Nanobody design against a phage gp6-like head-tail connector protein

The target is a phage gp6-like head-tail connector protein from Eubacteriales: MPIPEEYQDLVRSYCQEPEPDEADLLALNQAWDSSAAYLEGAGVSRPPVENVARTALWLGVMLPMVLDGYDQRGAQFEQGKLQDNPVFRRKLVQLKLTEPLPEEAGP

The starting nanobody, numbered sequentially along its chain: QVQLQESGGGLVQAGGSLRLSCAASGRTSGINFVGWFRQAPGKEREFVTAILVRLGTANYADSVKGRFTISRDNAKNTAYLQMNSLKPEDTAVYYCAGTLTFEFQRPSDYDYWGQGTQVTVSS

The predicted pose of the binder on its target:
């Protein structure tokens, strides 16, 4: 549910909240959890950080989604504008089509 | 408003080593990748390596894997490119670059550029 430790500073900086209070931190964690759940439901897993190219692609989708969810908590935004962004859509499609095969498990 | 300054270029014999520095100043907190590109005479600027600043993980062009290492000193806001086992084909102007995005492989992905430093590898 909460933002993984390795991404906490990045998410806070991306969302322009370097020192969030408890309410802001809760909202950031909820936006992260919702965005991660959406990507997992679309067949996109969080890549290991050592895969820099895939991590960069994943962050290029994940972070705008987190910001969108975070900003909407108390401000008016144009609905659906992120999904209409062709750069965002191309990255998301690429993530889906290139998802690594599941690790093989024993029978 | 970010300024990047390369240093450490020069002439070196094939098989030798050289270490380039990229000092960043200004409002650097939004930079996600610091990268190195190179441009040989008559060729296009090509990707060498980039480091994802907050994670410290790096990507390398195939032509330099195992020979070049990118690193960063957070306290000095400085990235380094250690170049070992240099070949005449590595001769180029090397550019440091920073991007505010998570695109890192093309020159057009980068928002800030240094002036470049010449590396010449003699045979």
């Amino acid at each position: 549910m909460p933002i993984p430790e390795e991404y906490q500073d990045l998410v806070r900086s991306y969302c322009q909240e370097p020192e969030p209070d408890e309410a802001d931190l809760l909202a950031l964690n909820q936006a992260w959890d919702s965005s991660a759940a959406y990507l997992e439901g679309a067949g996109v897993s969080r890549p290991p950080v050592e895969n820099v190219a895939r991590t960069a692609l994943w962050l290029g989708v994940m972070l705008p989604m987190v910001l969108d969810g975070y900003d909407q908590r108390g401000a008016q935004f144009e609905q659906g504008k992120l999904q209409d962004n062709p750069v965002f859509r191309r990255k998301l499609v690429q993530l889906k089509l290139t998802e690594p095969l599941p690790e093989e498990a024993g029978p | 408003q970010v300024q990047l300054q390369e240093s450490g270029g020069g002439l070196v014999q094939a098989g030798g080593s050289l270490r380039l520095s990229c000092a960043a100043s200004g409002r650097t907190s939004g930079i996600n990748f610091v990268g190195w590109f190179r441009q040989a005479p008559g060729k296009e600027r090509e990707f060498v390596t980039a480091i994802l600043v907050r994670l410290g993980t790096a990507n390398y062009a195939d032509s330099v894997k195992g020979r070049f290492t990118i690193s960063r000193d957070n306290a000095k806001n400085t990235a380094y490119l250690q170049m070992n086992s240099l070949k005449p084909e590595d001769t180029a102007v090397y550019y440091c670059a920073g991007t505010l995005t998570f695109e890192f492989q093309r020159p057009s992905d980068y928002d800030y550029w240094g002036q470049g430093t010449q590396v010449t590898v003699s045979s």

Every structure and outcome here is a computed prediction, and none has been confirmed by experiment.

1. What does an added hydroxyl do in the nanobody's CDR3, with p.Phe102Tyr? The mutant scores far below the starting design, our first template. Phe102 packs against the target's Leu10, Tyr14, Ala56, Leu59 and Leu63, while the mutant cannot be placed with confidence. This largely hydrophobic site probably offers a hydroxyl little room or no partner.

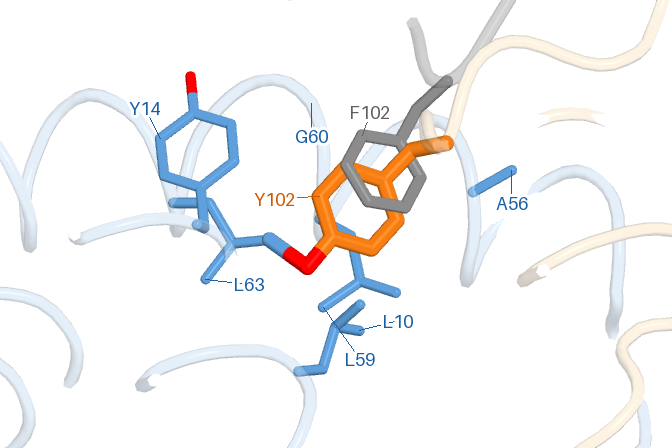
The p.Phe102Tyr swap (old side chain gray, new orange) among target Leu10, Tyr14, Ala56, Leu59, Gly60 and Leu63 (blue). Dashes in these pictures mark polar contacts in a single prediction; some don't hold up in repeat predictions, and the text doesn't count them.

2. How does a long, charged side chain fare there, with p.Phe102Arg? It comes out far behind in the prediction, with no reliable binding geometry. Arginine would trade the ring's packing for a positive charge among the target's leucines, which is likely costly.

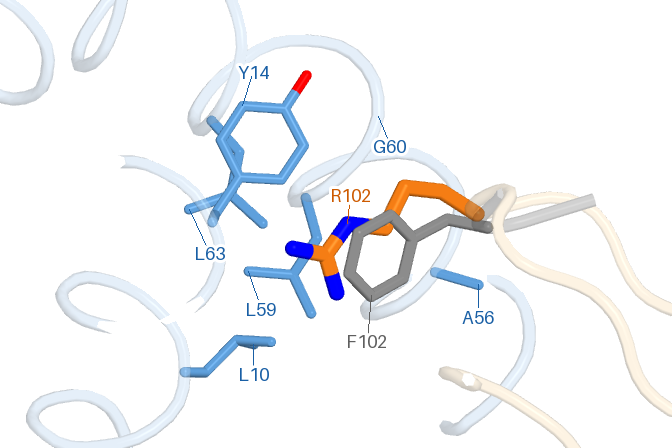
The p.Phe102Arg mutant laid onto the earlier design's pose, with target Leu10, Tyr14, Ala56, Leu59, Gly60 and Leu63.

3. What happens when CDR1 takes a negative charge, with p.Ser29Asp? This mutant scores above the template and replaces it. Serine and aspartate alike only graze the target's Ser13, so the contacts do not explain the gain.

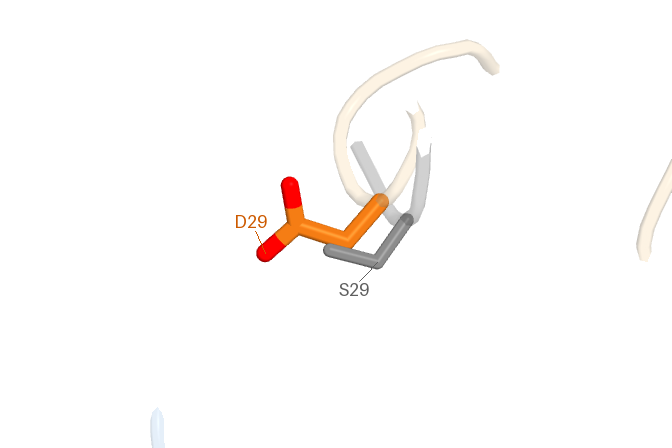
The p.Ser29Asp swap, with no target residue near enough to be drawn.

4. Does a hydroxyl matter in CDR2, with p.Ala58Ser? The prediction is about level, and the template keeps Ala58. Both small side chains just brush the target's Val52, so the hydroxyl seems to have little to gain or disturb.

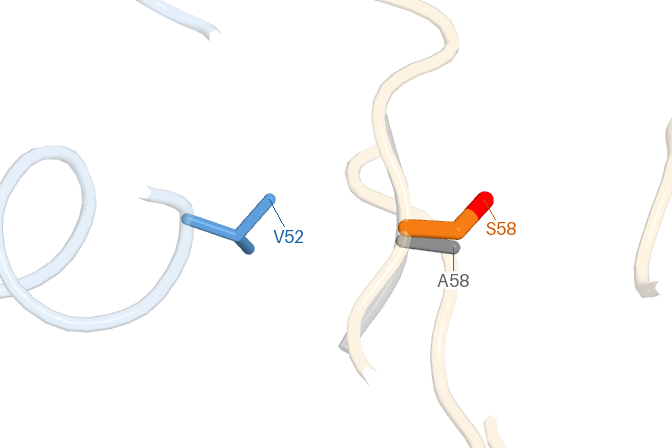
The p.Ala58Ser swap beside target Val52.

5. What about a smaller hydrophobic residue in CDR3, p.Phe102Val? By the model, the mutant is far less likely to bind. The template's Phe102 rests on target Leu10, Ala56, Leu59 and Leu63, whereas valine yields no dependable pose. Being nonpolar is apparently insufficient without the ring's reach.

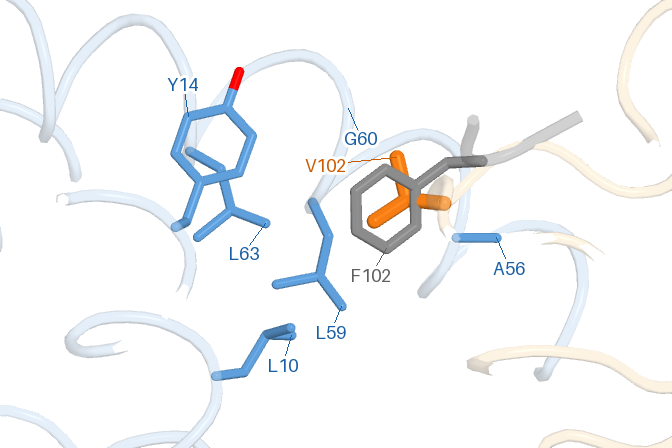
The p.Phe102Val swap with target Leu10, Tyr14, Ala56, Leu59, Gly60 and Leu63.

6. What follows from removing the charge next door, with p.Glu103Ser? The mutant scores below the template. Glu103 forms a salt bridge with the target's Lys91, while the short, neutral serine holds no consistent contact with the target. The lost charge pair is the likely cost.

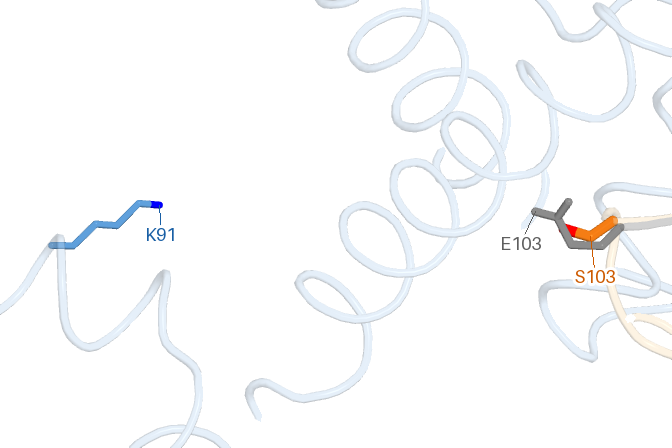
The p.Glu103Ser swap near target Lys91.

7. Does side-chain branching matter in CDR2, with p.Leu55Ile? The two score about alike, so Leu55 stays. Leucine packs against target Glu6, Tyr7 and Val49, and isoleucine keeps only the latter pair. Meanwhile, the nanobody's Arg54 gains a salt bridge to target Asp9 and packing against Ser13, and its Thr57 reaches target Val52. These shifts may offset the loss.

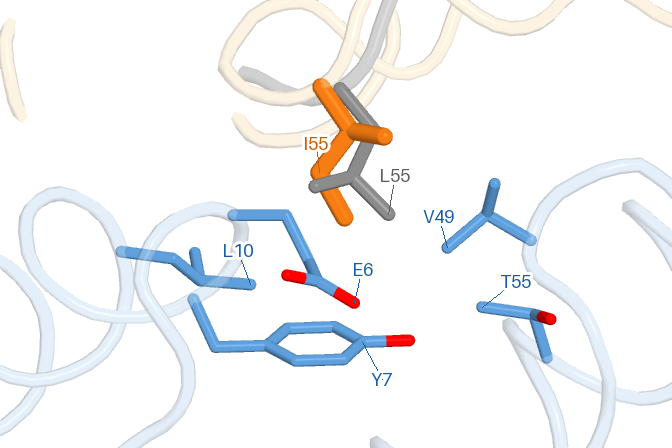
The p.Leu55Ile swap with target Glu6, Tyr7, Leu10, Val49 and Thr55.

8. How does a ring do at that position, with p.Leu55Phe? The prediction hardly moves, and the template stands. Phenylalanine meets the same target residues as leucine, Glu6, Tyr7 and Val49. This patch seems to accept several nonpolar shapes without rewarding extra size.

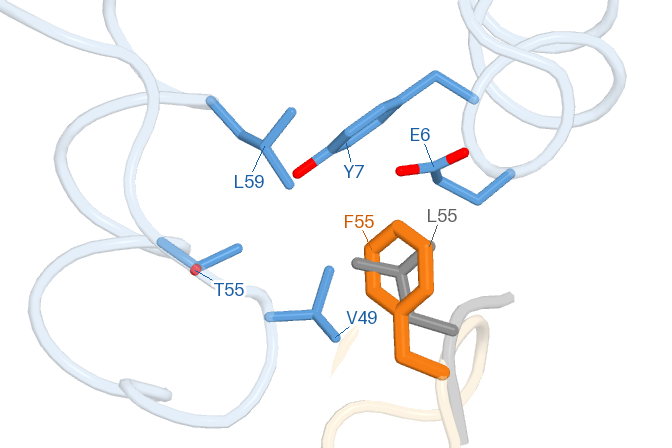
The p.Leu55Phe swap with target Glu6, Tyr7, Val49, Thr55 and Leu59.

9. What of the opposite exchange in CDR3, p.Phe104Leu? This mutant falls far behind in the prediction. Phe104 lies against the target's helical Ala53 and Ala56, and with leucine the model finds no convincing complex. Alanines leave a shallow surface, which a broad, flat ring may cover better than a branched chain.

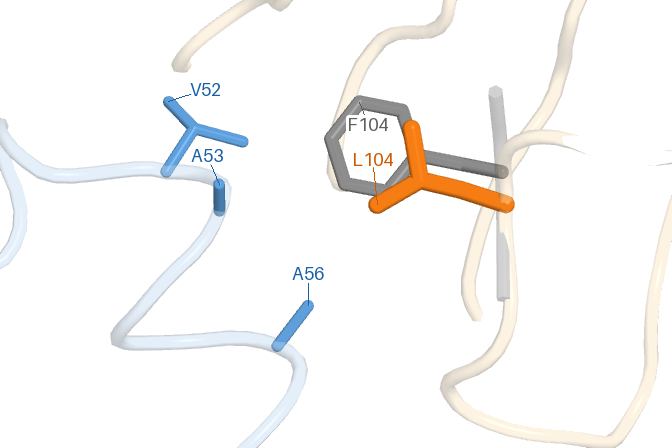
The p.Phe104Leu swap with target Val52, Ala53 and Ala56.

10. What does more bulk do in CDR2, with p.Ala58Val? It scores below the template. Like alanine, valine only skims the target's Val52, so the contacts give no reason. Since serine is tolerated, valine's branched shape may sit poorly in the nanobody itself.

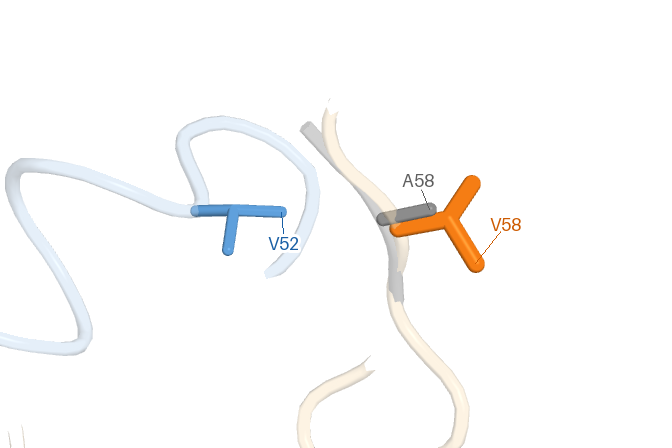
The p.Ala58Val swap beside target Val52.

11. What happens when a CDR2 charge gives way to a ring, with p.Arg54Tyr? The mutant comes out ahead in the prediction and becomes the template. Arg54 packs against target Leu10 and hydrogen-bonds to Ser13. Tyrosine preserves both interactions and also packs against Asp9 and Ser13, so broader coverage of this helix plausibly explains the gain.

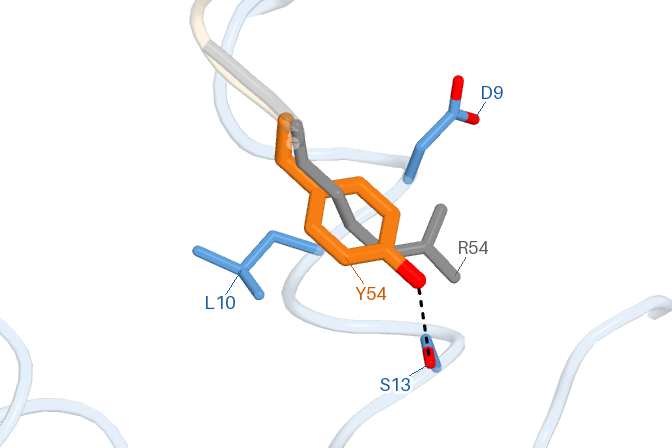
The p.Arg54Tyr swap with target Asp9, Leu10 and Ser13.

12. And tyrosine one position along, p.Leu55Tyr? The model rates this mutant far less likely to bind. Leucine's packing on target Glu6, Tyr7 and Val49 gives way to an uncertain placement of the nanobody. Phenylalanine is tolerated here, which makes the hydroxyl the suspect, although that comparison uses a template without Tyr54.

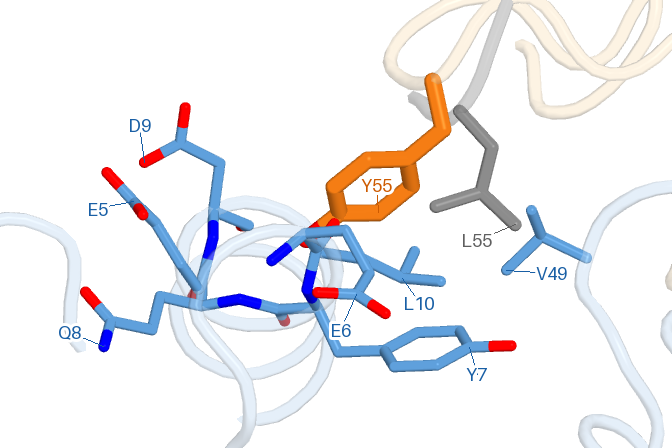
The p.Leu55Tyr mutant laid onto the earlier design's pose, with target Glu5, Glu6, Tyr7, Gln8, Asp9, Leu10 and Val49.

13. How does tyrosine fare in CDR1, with p.Asn32Tyr? It scores far above the template and is carried forward. Asn32 scarcely reaches the target's Leu10, whereas Tyr32 packs against both Leu10 and Tyr14. The ring probably extends the hydrophobic contact that the nanobody's Phe102 makes with those same residues.

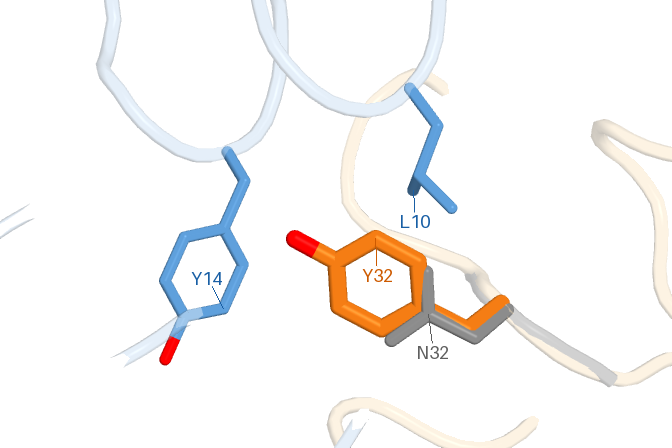
The p.Asn32Tyr swap with target Leu10 and Tyr14.

14. With Tyr32 in place, what does the reversal p.Tyr54Arg do? It comes out behind in the prediction, so Tyr54 remains. Arginine keeps the packing on target Leu10 and the hydrogen bond to Ser13, and even forms a salt bridge with Asp9. It gives up the ring's packing on Asp9 and Ser13, however, which appears to be worth more than that charge pair.

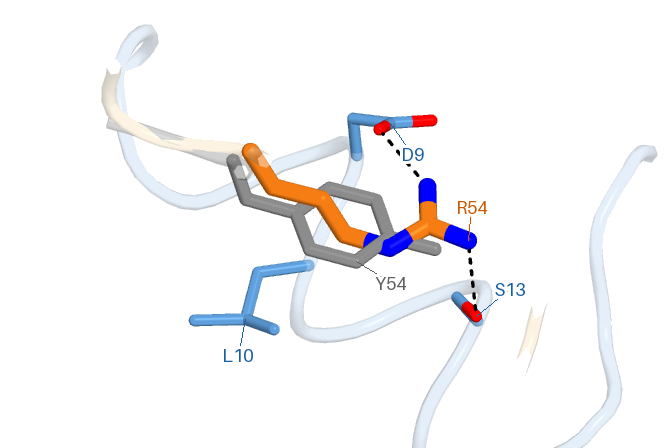
The p.Tyr54Arg swap with target Asp9, Leu10 and Ser13.

15. What about a larger ring in CDR3, p.Phe102Trp? The mutant scores below the template. Tryptophan retains target Leu10, Ala56, Leu59 and Leu63 and adds Gly60, but loses Tyr14, while the nanobody's Phe104 picks up target Val52. The site seems to admit a big, mostly nonpolar ring, though with a poorer fit than phenylalanine's.

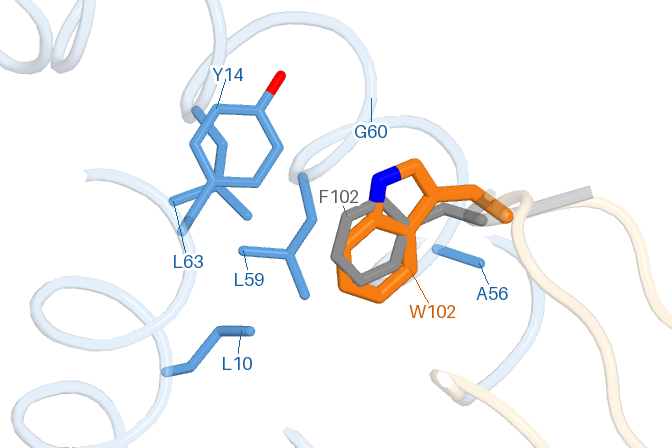
The p.Phe102Trp swap with target Leu10, Tyr14, Ala56, Leu59, Gly60 and Leu63.

16. Does a negative charge matter in CDR2, with p.Asn59Asp? The model sees essentially no difference, and the nanobody keeps Asn59. The similarly shaped aspartate packs against target Val52 just as asparagine does, suggesting that this contact is indifferent to the charge.

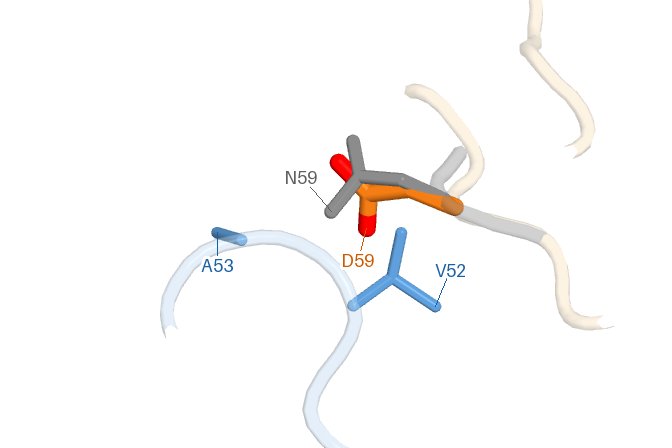
The p.Asn59Asp swap with target Val52 and Ala53.

17. And a shorter side chain there, p.Asn59Ser? It scores about even with the template, which is retained. Serine still rests against target Val52, so the asparagine amide appears dispensable.

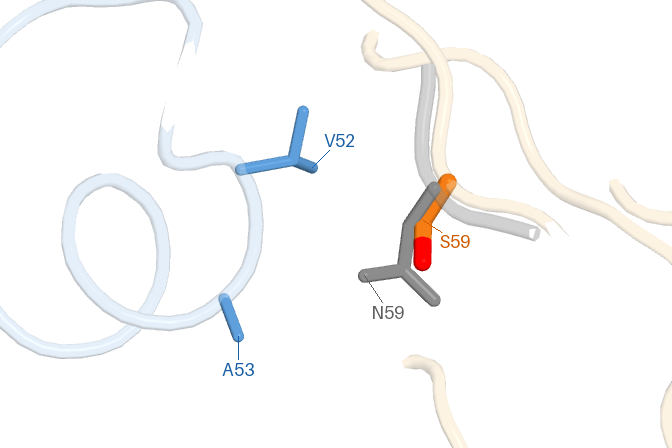
The p.Asn59Ser swap with target Val52 and Ala53.

18. What does a smaller, more polar residue do in CDR2, with p.Leu52Thr? The prediction puts this mutant far behind. The nanobody's Leu52 makes only glancing contact with target Thr55 and Leu59, yet with threonine no trustworthy pose emerges. Those contacts hardly explain so large a loss; leucine may instead support the shape of the binding loops.

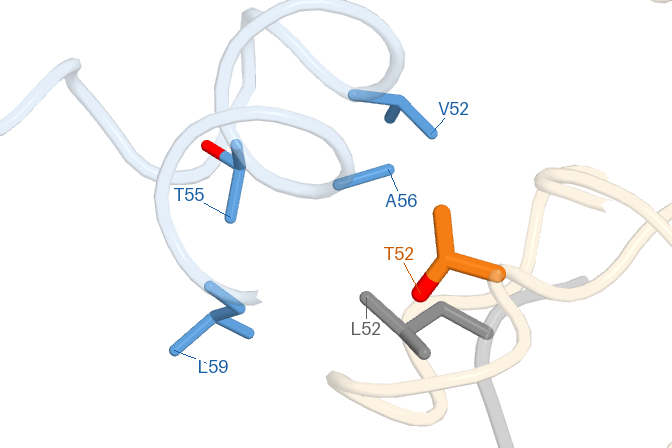
The p.Leu52Thr swap with target Val52, Thr55, Ala56 and Leu59.

The best design overall carries p.Ser29Asp, p.Arg54Tyr and p.Asn32Tyr. It scores far above the start, and its interface is predicted with confidence, including a backbone hydrogen bond between its Asp29 and target Ser13.

Its sequence is: QVQLQESGGGLVQAGGSLRLSCAASGRTDGIYFVGWFRQAPGKEREFVTAILVYLGTANYADSVKGRFTISRDNAKNTAYLQMNSLKPEDTAVYYCAGTLTFEFQRPSDYDYWGQGTQVTVSS

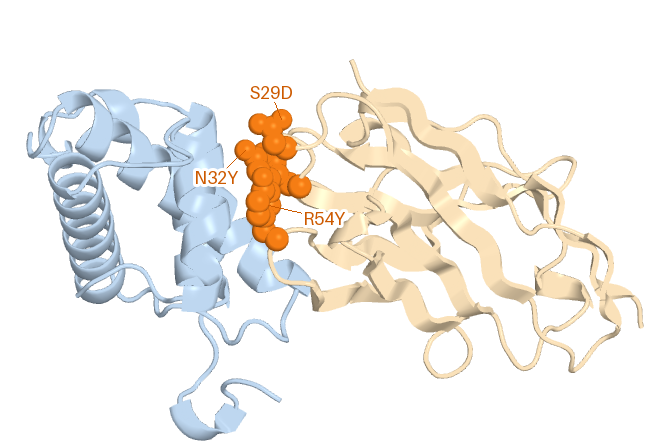
The whole final complex, with the target pale blue, the nanobody pale orange and the side chains that differ from the start as orange spheres.

What does this target want from a binder? The predictions favor aromatic rings against its helices. Nanobody position 102 does best with phenylalanine against target Leu10, Tyr14, Ala56, Leu59 and Leu63, and position 104 with phenylalanine over target Ala53 and Ala56. Tyrosine is favored at nanobody position 32, against target Leu10 and Tyr14, and at 54, along target Asp9, Leu10 and Ser13. The nanobody's Phe33 and Thr57 also pack against the target, but are untested.

Around these rings, the model favors a nanobody with Glu103 to pair with target Lys91, along with Asp29 and Leu52, whose roles are less clear. Its position 55 accepts leucine, isoleucine or phenylalanine, 58 accepts alanine or serine, and 59 accepts asparagine, aspartate or serine. The predictions argue most strongly against tyrosine, arginine or valine at 102, leucine at 104, tyrosine at 55 and threonine at 52. They also disfavor tryptophan at 102, serine at 103, valine at 58 and a return to arginine at 54.